# Reading an antibody interface with a TfoX family protein

The starting design was an antibody Fv modelled against a largely helical surface of a TfoX family protein from Enterobacteriaceae. Every structure and binding effect here is a prediction model's educated guess, and nothing was measured.

Target sequence: MRLSKYSLDAALKEKSTRNTRERLKDLPNMSFHLEAILGEVGIKDVRALRILGAKMCWLRLRQQNSLVTEKILFMLEGAIIGIHEAALPVARRQELAEWADSLTPKQEFPAELE

Starting design: VH: QVQLQESGPGLVKPSETLSLTCTVSGFLGPDDEFHWVRQAPGKGLEWLGVIYVHGKAFYNTPFTSRLTISVDTSKNQFSLKLSSVTAADTAVYYCARQYSSPLLHWGQGTLVTVSS VL: EIVLTQSPDFQSVTPKEKVTITCRASQSVRSRLHWYQQKPDQSPKLLIKHASTLESGIPSRFSGSGSGTDFTLTINSLEAEDAATYYCQQYRRIVKTFGQGTKLEIK

The two are predicted to dock like this:
């Protein structure tokens, strides 16, 4: 199985042995606040961010704080791929937005927090 | 090209656990989503659940107490376990891969019969 | 739960006729709906994504339309190979649902 040797666990190990020790704060879109909230959910370095991907990182943030917006999702994706969030390809931004929206039921008057 | 293949026993006794594995040939990335869908003979498609490569799963509401989906990335496999089966669980079980949004890649399906 | 109700459940059709299949959602799914075709003894195949976008390799006689709660799959000039069961599927929510299916047979 050719692609199985690049499983999630193997990709984590491969990235952890790279010469560059990128810090979260060095990535585009990364603020002190965003780094802090990522740390609260166990995402403390670039390796973890890249291996988990923007969706899973954002899901962890959202589970802690329902006010985390989809803009944070775009910022995480941009941080992973090395671009400003405003520069995300249109199709990828739309996919991420639709995915985030699918996780929280929305109504004309949302019933969350009854 | 991505291919998926379901495997597991074709016959399961009532009250036991149905266990299936889907083997994926092709690349796995953090955005990959793997779904289980079943189809009772002569009936429509029923979505069971989804798992992400990292192991987070979401289940269709009727199955939350009986269904577990898991992933083993070292083997490029994801699995379904459905406990306490009855004849109503007799179906063709499909695994499918979501890339971007639609279910583009489907396995060929495997029939599981629940019978004494 | 978002329920998708298709109409009709079954239709016997003559080749070259126009066929219309509808899918009604119990609540708005915006445009987040896919159409699949399933031929006997085969896995489902994607036809239409995002309500109206034809998947690569699908014949242009297929089209999709609608938004919100009402969606339509159209086959403009039915061919014999189009005899199959057609399903809509919403992706408005993480928990997906399918319509009950519409079976087309050739007269």
């Amino acid at each position: 199985m050719r692609l199985s040797k690049y499983s999630l666990d193997a990709a984590l190990k491969e990235k952890s042995t790279r010469n560059t020790r990128e810090r979260l704060k060095d990535l585009p879109n990364m603020s002190f606040h965003l780094e802090a909230i990522l740390g609260e959910v166990g995402i403390k370095d670039v390796r973890a961010l890249r291996i988990l991907g923007a969706k899973m990182c954002w899901l962890r943030l959202r589970q802690q704080n329902s006010l985390v917006t989809e803009k944070i999702l775009f910022m995480l994706e941009g941080a992973i791929i090395g671009i400003h969030e405003a520069a995300l390809p249109v199709a990828r931004r739309q996919e991420l937005a639709e995915w985030a929206d699918s996780l929280t039921p929305k109504q004309e008057f949302p019933a969350e927090l009854e | 090209q991505v291919q998926l293949q379901e495997s597991g026993p074709g016959l399961v006794k009532p009250s036991e656990t149905l266990s299936l594995t889907c083997t994926v040939s092709g690349f796995l990335g953090p955005d990959d989503e793997f779904h289980w869908v079943r189809q009772a003979p002569g009936k429509g498609l029923e979505w069971l659940g989804v798992i992400y490569v990292h192991g987070k799963a979401f289940y269709n509401t009727p199955f939350t107490s009986r269904l577990t989906i898991s992933v083993d990335t070292s083997k490029n496999q994801f699995s379904l376990k459905l406990s306490s089966v009855t004849a109503a669980d007799t179906a063709v079980y499909y695994c499918a891969r979501q890339y971007s949004s639609p279910l583009l890649h489907w396995g060929q399906g495997t029939l599981v019969t629940v019978s004494s | 739960e978002i329920v998708l109700t298709q109409s009709p459940d079954f239709q016997s059709v003559t080749p070259k006729e126009k066929v219309t299949i509808t899918c009604r959602a119990s609540q708005s799914v915006r445009s987040r709906l896919h159409w699949y075709q399933q031929k006997p003894d085969q896995s489902p195949k994607l036809l239409i994504k995002h309500a109206s976008t034809l998947e690569s390799g699908i014949p242009s006689r297929f089209s999709g339309s609608g938004s919100g709660t009402d969606f339509t799959l159209t086959i403009n000039s039915l061919e014999a190979e189009d005899a199959a069961t057609y399903y809509c599927q919403q992706y408005r929510r993480i928990v997906k649902t399918f319509g009950q299916g519409t079976k087309l047979e050739i007269k």

Numbering is sequential along each chain. Antibody residues are marked heavy or light, and all others belong to the target.

Heavy Asp31 and heavy Glu33 formed salt bridges with Arg92 and Lys55, respectively. Heavy Tyr52 rested against Met56 and hydrogen-bonded to Trp99, while heavy Phe58 covered Leu103. Light Arg30, light Arg32 and light Arg92 converged on Asp101, and light Ile94 lay against Leu103, its backbone hydrogen-bonded to that of Ser102.

## 1. Heavy Phe27His + light Ile94Pro

Heavy Phe27His + light Ile94Pro gave a far poorer predicted binder than the starting design, which remained the working design. The model could not place this variant reliably. Proline lacks an amide hydrogen and restricts the backbone, so it may have disrupted the pairing of light Ile94 with Ser102. Heavy Phe27 had no consistent target contact, although it could have supported its own loop.

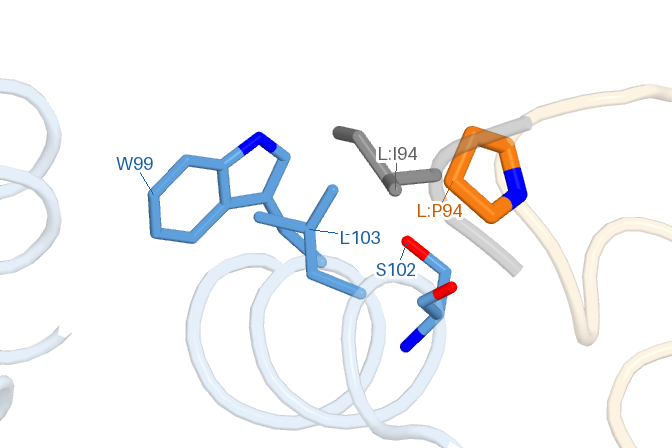
Light Ile94Pro, with the old side chain gray, the new one orange, and target Trp99, Ser102 and Leu103 blue. Only one of the repeated predictions is pictured each time, with dashes for its possible hydrogen bonds; the text counts only contacts that most of the models share.

## 2. Light Arg92Lys

Light Arg92Lys left predicted affinity about the same and was not kept. The arginine had formed a salt bridge with Asp101, whereas the lysine only grazed Asp101 and Ser102 in a shifted pose. This bridge seemed dispensable, perhaps because other positive side chains also served Asp101.

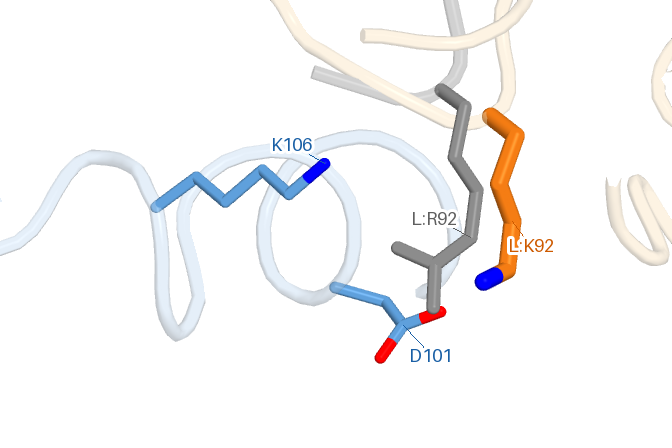
Light Arg92Lys beside target Asp101 and Lys106.

## 3. Light Arg32Gly + light Arg92Asn

Light Arg32Gly + light Arg92Asn was predicted to impair binding severely and was dropped. Both arginines had paired with Asp101, and light Arg32 had also leaned on Glu98. Without them, no dependable pose emerged. Stripping so much positive charge from an acidic patch was a plausible cause, though glycine could also have loosened its loop.

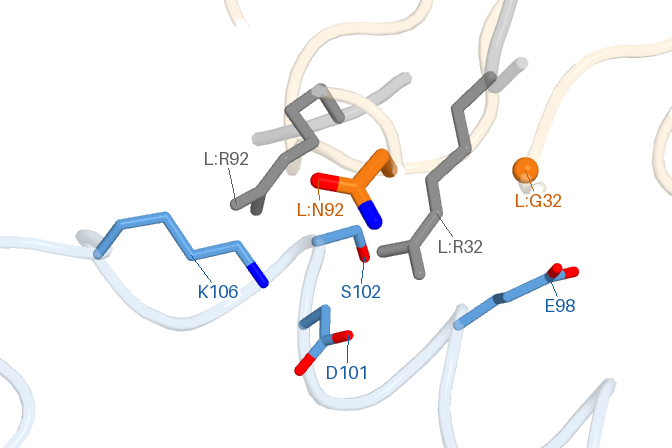
Light Arg32Gly and light Arg92Asn with target Glu98, Asp101, Ser102 and Lys106.

## 4. Light Tyr91Phe

Light Tyr91Phe outperformed the starting design in silico and became the working design. Either ring merely brushed Glu98 and Ser102, so local contacts did not explain the gain. The pose shifted, however: light His50 gained a hydrogen bond to Glu98, light Arg93 met Thr104, and heavy Asp31 approached the similarly charged Glu77. Removing the hydroxyl may have helped indirectly by reseating the antibody.

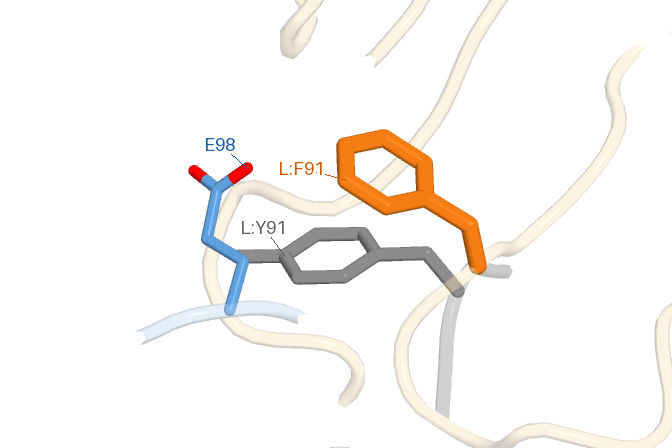
Light Tyr91Phe shown with target Glu98.

## 5. Heavy Lys56Tyr + light Arg30Tyr

With heavy Lys56Tyr + light Arg30Tyr, predicted affinity increased, and both substitutions were carried forward. Heavy Lys56 had touched Met56 and Leu59, while the tyrosine contacted Met56 in an altered pose. Light Tyr30 gave up the Asp101 salt bridge, and light Arg93 stopped resting on Thr104. These losses did not explain an improvement. An aromatic ring may have suited the hydrophobic patch better than a charged lysine, but neither substitution was tested alone.

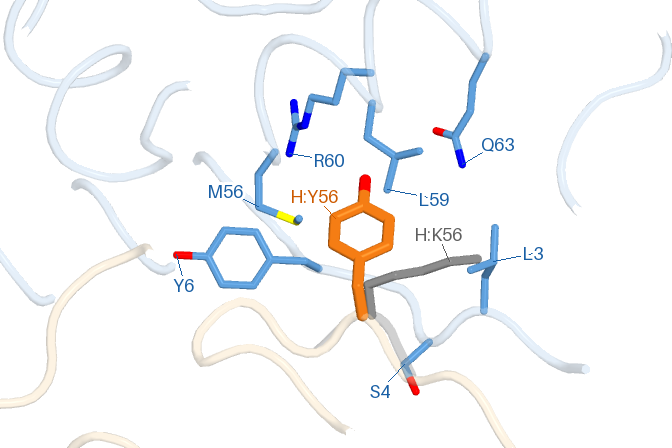
Heavy Lys56Tyr near target Met56, Leu59 and Arg60, with the old binder overlaid on the new pose.

## 6. Heavy Ser101Gly

Heavy Ser101Gly made little difference to predicted binding, so the serine stayed. It had no stable target contact, and glycine only skimmed Glu95. Apparently this side chain contributed little to the interface.

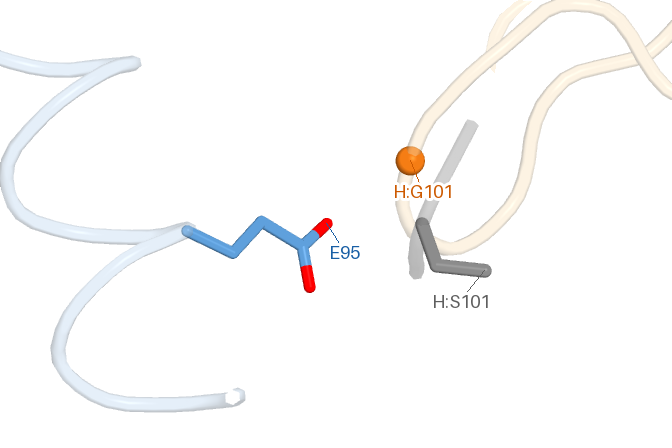
Heavy Ser101Gly alongside target Glu95.

## 7. Light Phe91Leu + light Arg92Tyr

The light Phe91Leu + light Arg92Tyr variant was much less likely to bind, by the model, and was discarded. Its placement was too uncertain to assign contacts. Light Phe91 had scarcely reached the target, while light Arg92 had bridged to Asp101. Since lysine had been tolerated without that bridge, likelier causes were the lost charge, the bulky tyrosine or a loop reshaped by leucine.

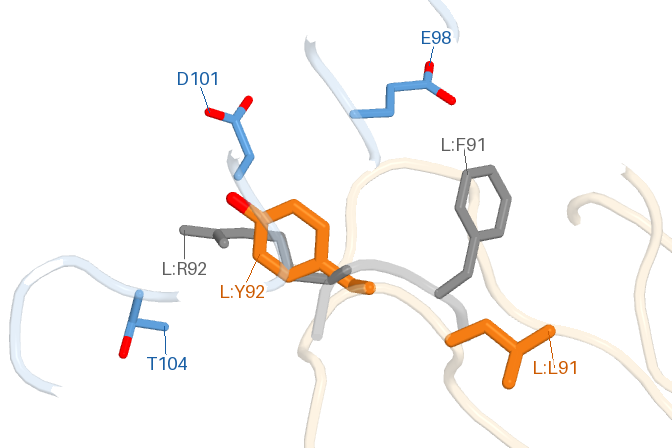
Light Phe91Leu and light Arg92Tyr with target Glu98, Asp101 and Thr104.

## 8. Heavy Tyr52Trp + heavy Phe58His

Heavy Tyr52Trp + heavy Phe58His underperformed the working design in silico and was set aside. Tryptophan kept the Met56 contact but lost the hydrogen bond to Trp99. Heavy Phe58 had nestled among Met1, Leu3, Leu103 and Glu108, a mostly hydrophobic group with which the more polar histidine made no lasting contact. The bridge from heavy Glu33 to Lys55 also disappeared. Any of these losses could have contributed.

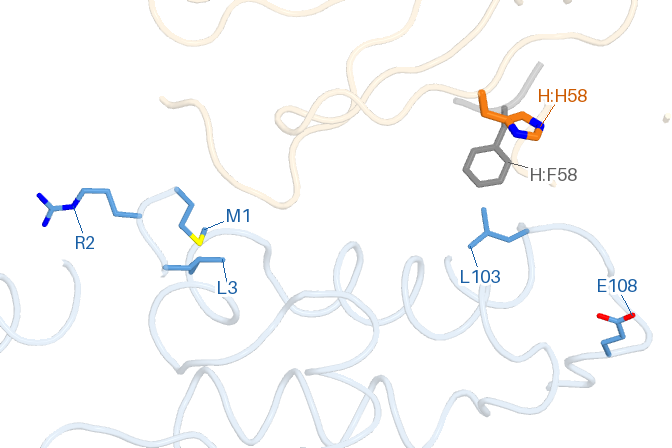
Heavy Phe58His with target Met1, Leu3, Leu103 and Glu108.

## 9. Light Arg32Tyr

Light Arg32Tyr decreased predicted affinity, so the arginine was retained. Tyrosine still lay against Glu98 but could not form the salt bridge to Asp101, and light Arg92 lost its own bridge too. This single substitution suggested that the position needed charge as well as packing.

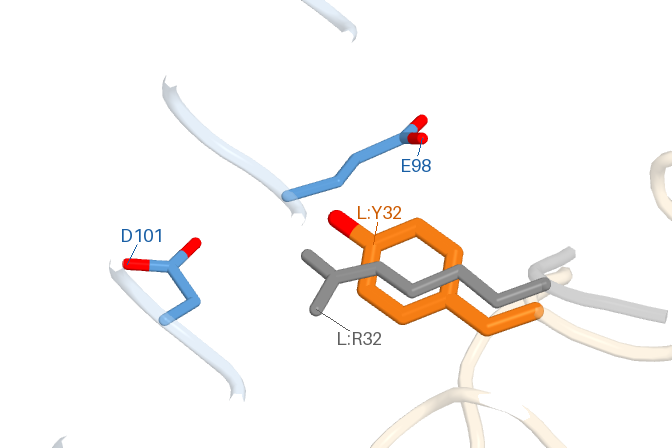
Light Arg32Tyr next to target Glu98 and Asp101.

## 10. Heavy Tyr52Phe + light Ile94Leu

Heavy Tyr52Phe + light Ile94Leu produced a poorer predicted binder and was not adopted. Phenylalanine touched Met56 and Trp99 but lacked the hydroxyl for a hydrogen bond. Leucine preserved the Ser102 backbone bond and the Leu103 contact while losing Met1. Both replacements of heavy Tyr52 had now broken the Trp99 bond in poorer variants, which suggested that it mattered, though each came with another substitution.

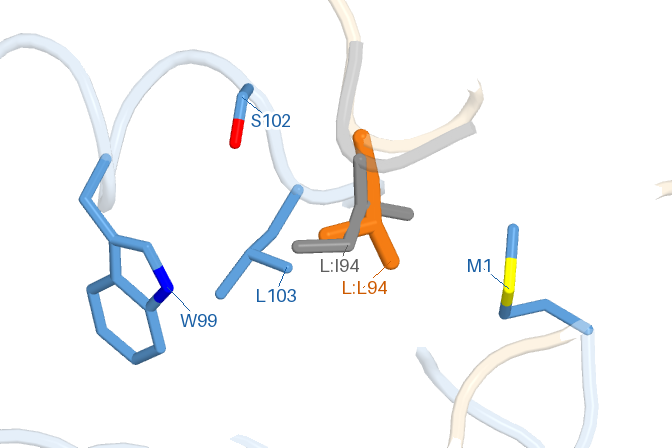
Light Ile94Leu among target Met1, Trp99, Ser102 and Leu103.

## 11. Heavy Phe58Met + heavy Ser100Asp

Heavy Phe58Met + heavy Ser100Asp was predicted to impair binding, leaving the working design unchanged. Methionine held on to Met1 and Leu103 but no longer reached Leu3 or Glu108. Where serine had hardly met Glu95, aspartate pressed against it and placed negative charge near both Glu95 and Glu98. Repulsion, reduced packing or both probably accounted for the decline.

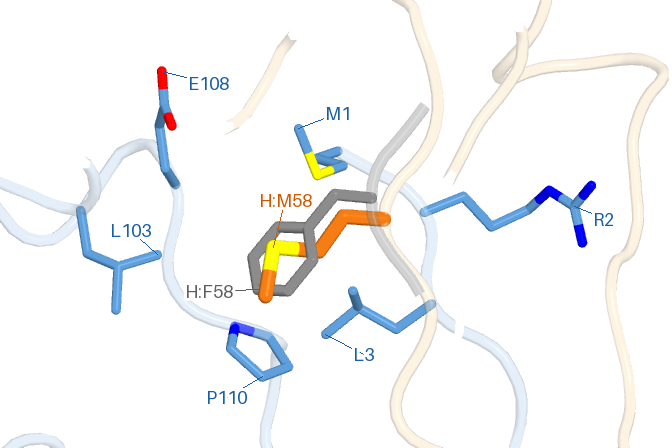
Heavy Phe58Met amid target Met1, Leu3, Leu103 and Glu108.

## 12. Light Arg93Ile

Light Arg93Ile roughly matched the working design in silico and was not retained. A hydrogen bond to the Thr104 backbone gave way to a glancing contact with Ser102. Unlike light Arg32, this arginine appeared replaceable.

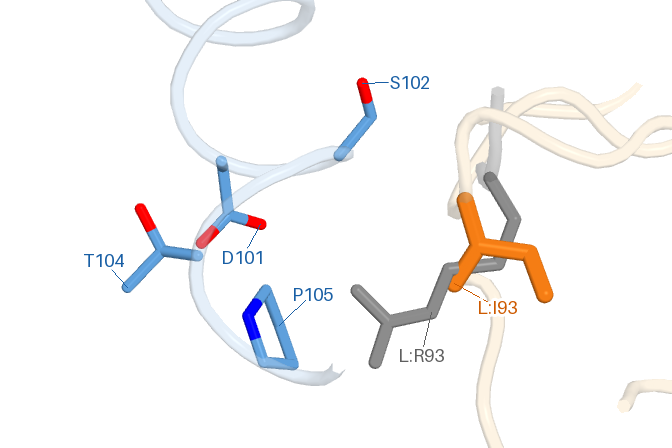
Light Arg93Ile with target Asp101, Ser102, Thr104 and Pro105.

## 13. Heavy Tyr59Glu

After heavy Tyr59Glu, predicted affinity was essentially unchanged, and the tyrosine stayed. Both residues rested against Arg2. Glutamate offered a complementary charge, but no salt bridge appeared, so proximity to an opposite charge was evidently not enough.

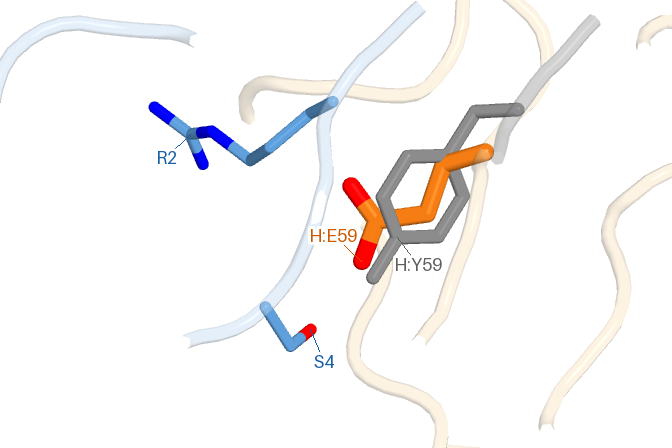
Heavy Tyr59Glu beside target Arg2 and Ser4.

## 14. Heavy Ser100Arg + light Tyr30Lys

Heavy Ser100Arg + light Tyr30Lys was predicted to improve binding, and both entered the working design. Serine had only grazed Glu95, but the longer arginine formed a salt bridge with Glu77 and lay against Arg92 despite their like charges. Light Lys30 restored the Asp101 bridge that tyrosine had lacked. Elsewhere, heavy Phe58 reached Gln107 and light Arg32 settled against Asp101, although heavy Glu33 neared the acidic Glu95. Better charge matching was a reasonable explanation, consistent with the poorer heavy Asp100 variant, but the credit could not be divided.

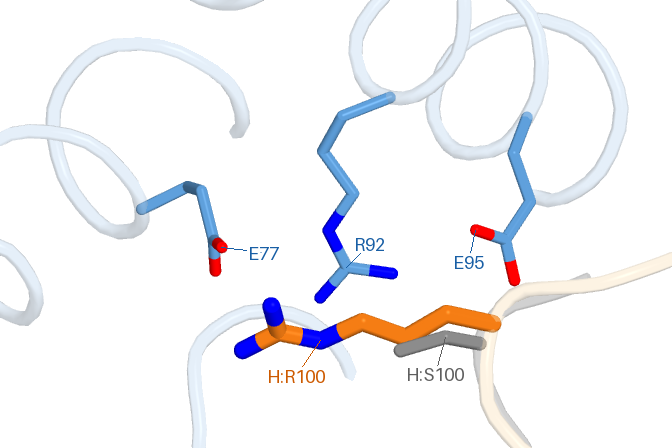
Heavy Ser100Arg with target Glu77, Arg92 and Glu95.

## 15. Heavy His54Phe + light His50Tyr

Heavy His54Phe + light His50Tyr was about as likely to bind as the working design, by the model, and was not taken up. Phenylalanine kept the Ile51 contact and traded Tyr6 for Ala11 and Lys15. Tyrosine preserved the hydrogen bond to Glu98 and added packing there. Each new ring seemingly did much the same job as the histidine before it.

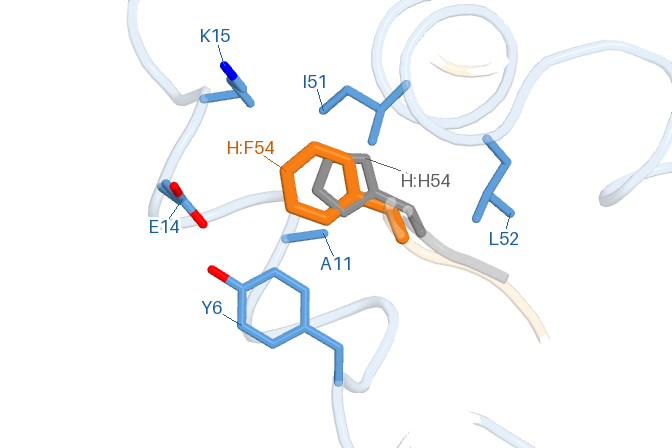
Heavy His54Phe near target Tyr6, Ala11, Lys15 and Ile51.

## The final design and what the target favored

The best design was variant 14, a far better predicted binder than the start, with a confidently modelled interface. Its net substitutions were heavy Lys56Tyr + heavy Ser100Arg + light Arg30Lys + light Tyr91Phe.

Final design: VH: QVQLQESGPGLVKPSETLSLTCTVSGFLGPDDEFHWVRQAPGKGLEWLGVIYVHGYAFYNTPFTSRLTISVDTSKNQFSLKLSSVTAADTAVYYCARQYRSPLLHWGQGTLVTVSS VL: EIVLTQSPDFQSVTPKEKVTITCRASQSVKSRLHWYQQKPDQSPKLLIKHASTLESGIPSRFSGSGSGTDFTLTINSLEAEDAATYYCQQFRRIVKTFGQGTKLEIK

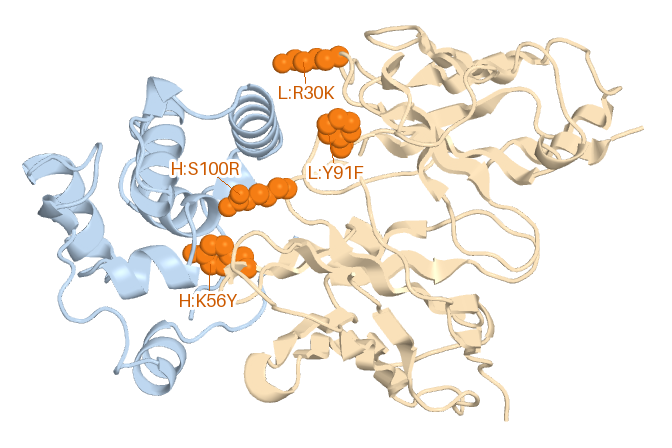
The final complex, with the target pale blue, the binder pale orange and side chains that differ from the start as orange spheres.

The predictions favored positive side chains facing the target's acidic residues. Light Arg32 at Asp101 had the clearest support, accompanied by arginine or lysine at light 92. Heavy Arg100 at Glu77 and light Lys30 at Asp101 were favored as a pair, although an earlier improved variant had managed without charge at light 30.

On the hydrophobic surface, the model preferred aromatic rings: heavy Tyr52 on Met56 with its hydrogen bond to Trp99, heavy Tyr56 over Met56, Leu59 and Leu113, and heavy Phe58 against Met1, Leu3 and Leu103. Light Ile94 added packing and a backbone bond to Ser102. All these preferences came from paired substitutions, whereas phenylalanine beat tyrosine at light 91 on its own.

The predictions argued against removing positive charge from light 32. Less certainly, they disfavored a neutral residue at light 92, an acid at heavy 100, leucine at light 91, proline at light 94, and replacements that sacrificed the hydrogen bond of heavy Tyr52 or the broad packing of heavy Phe58.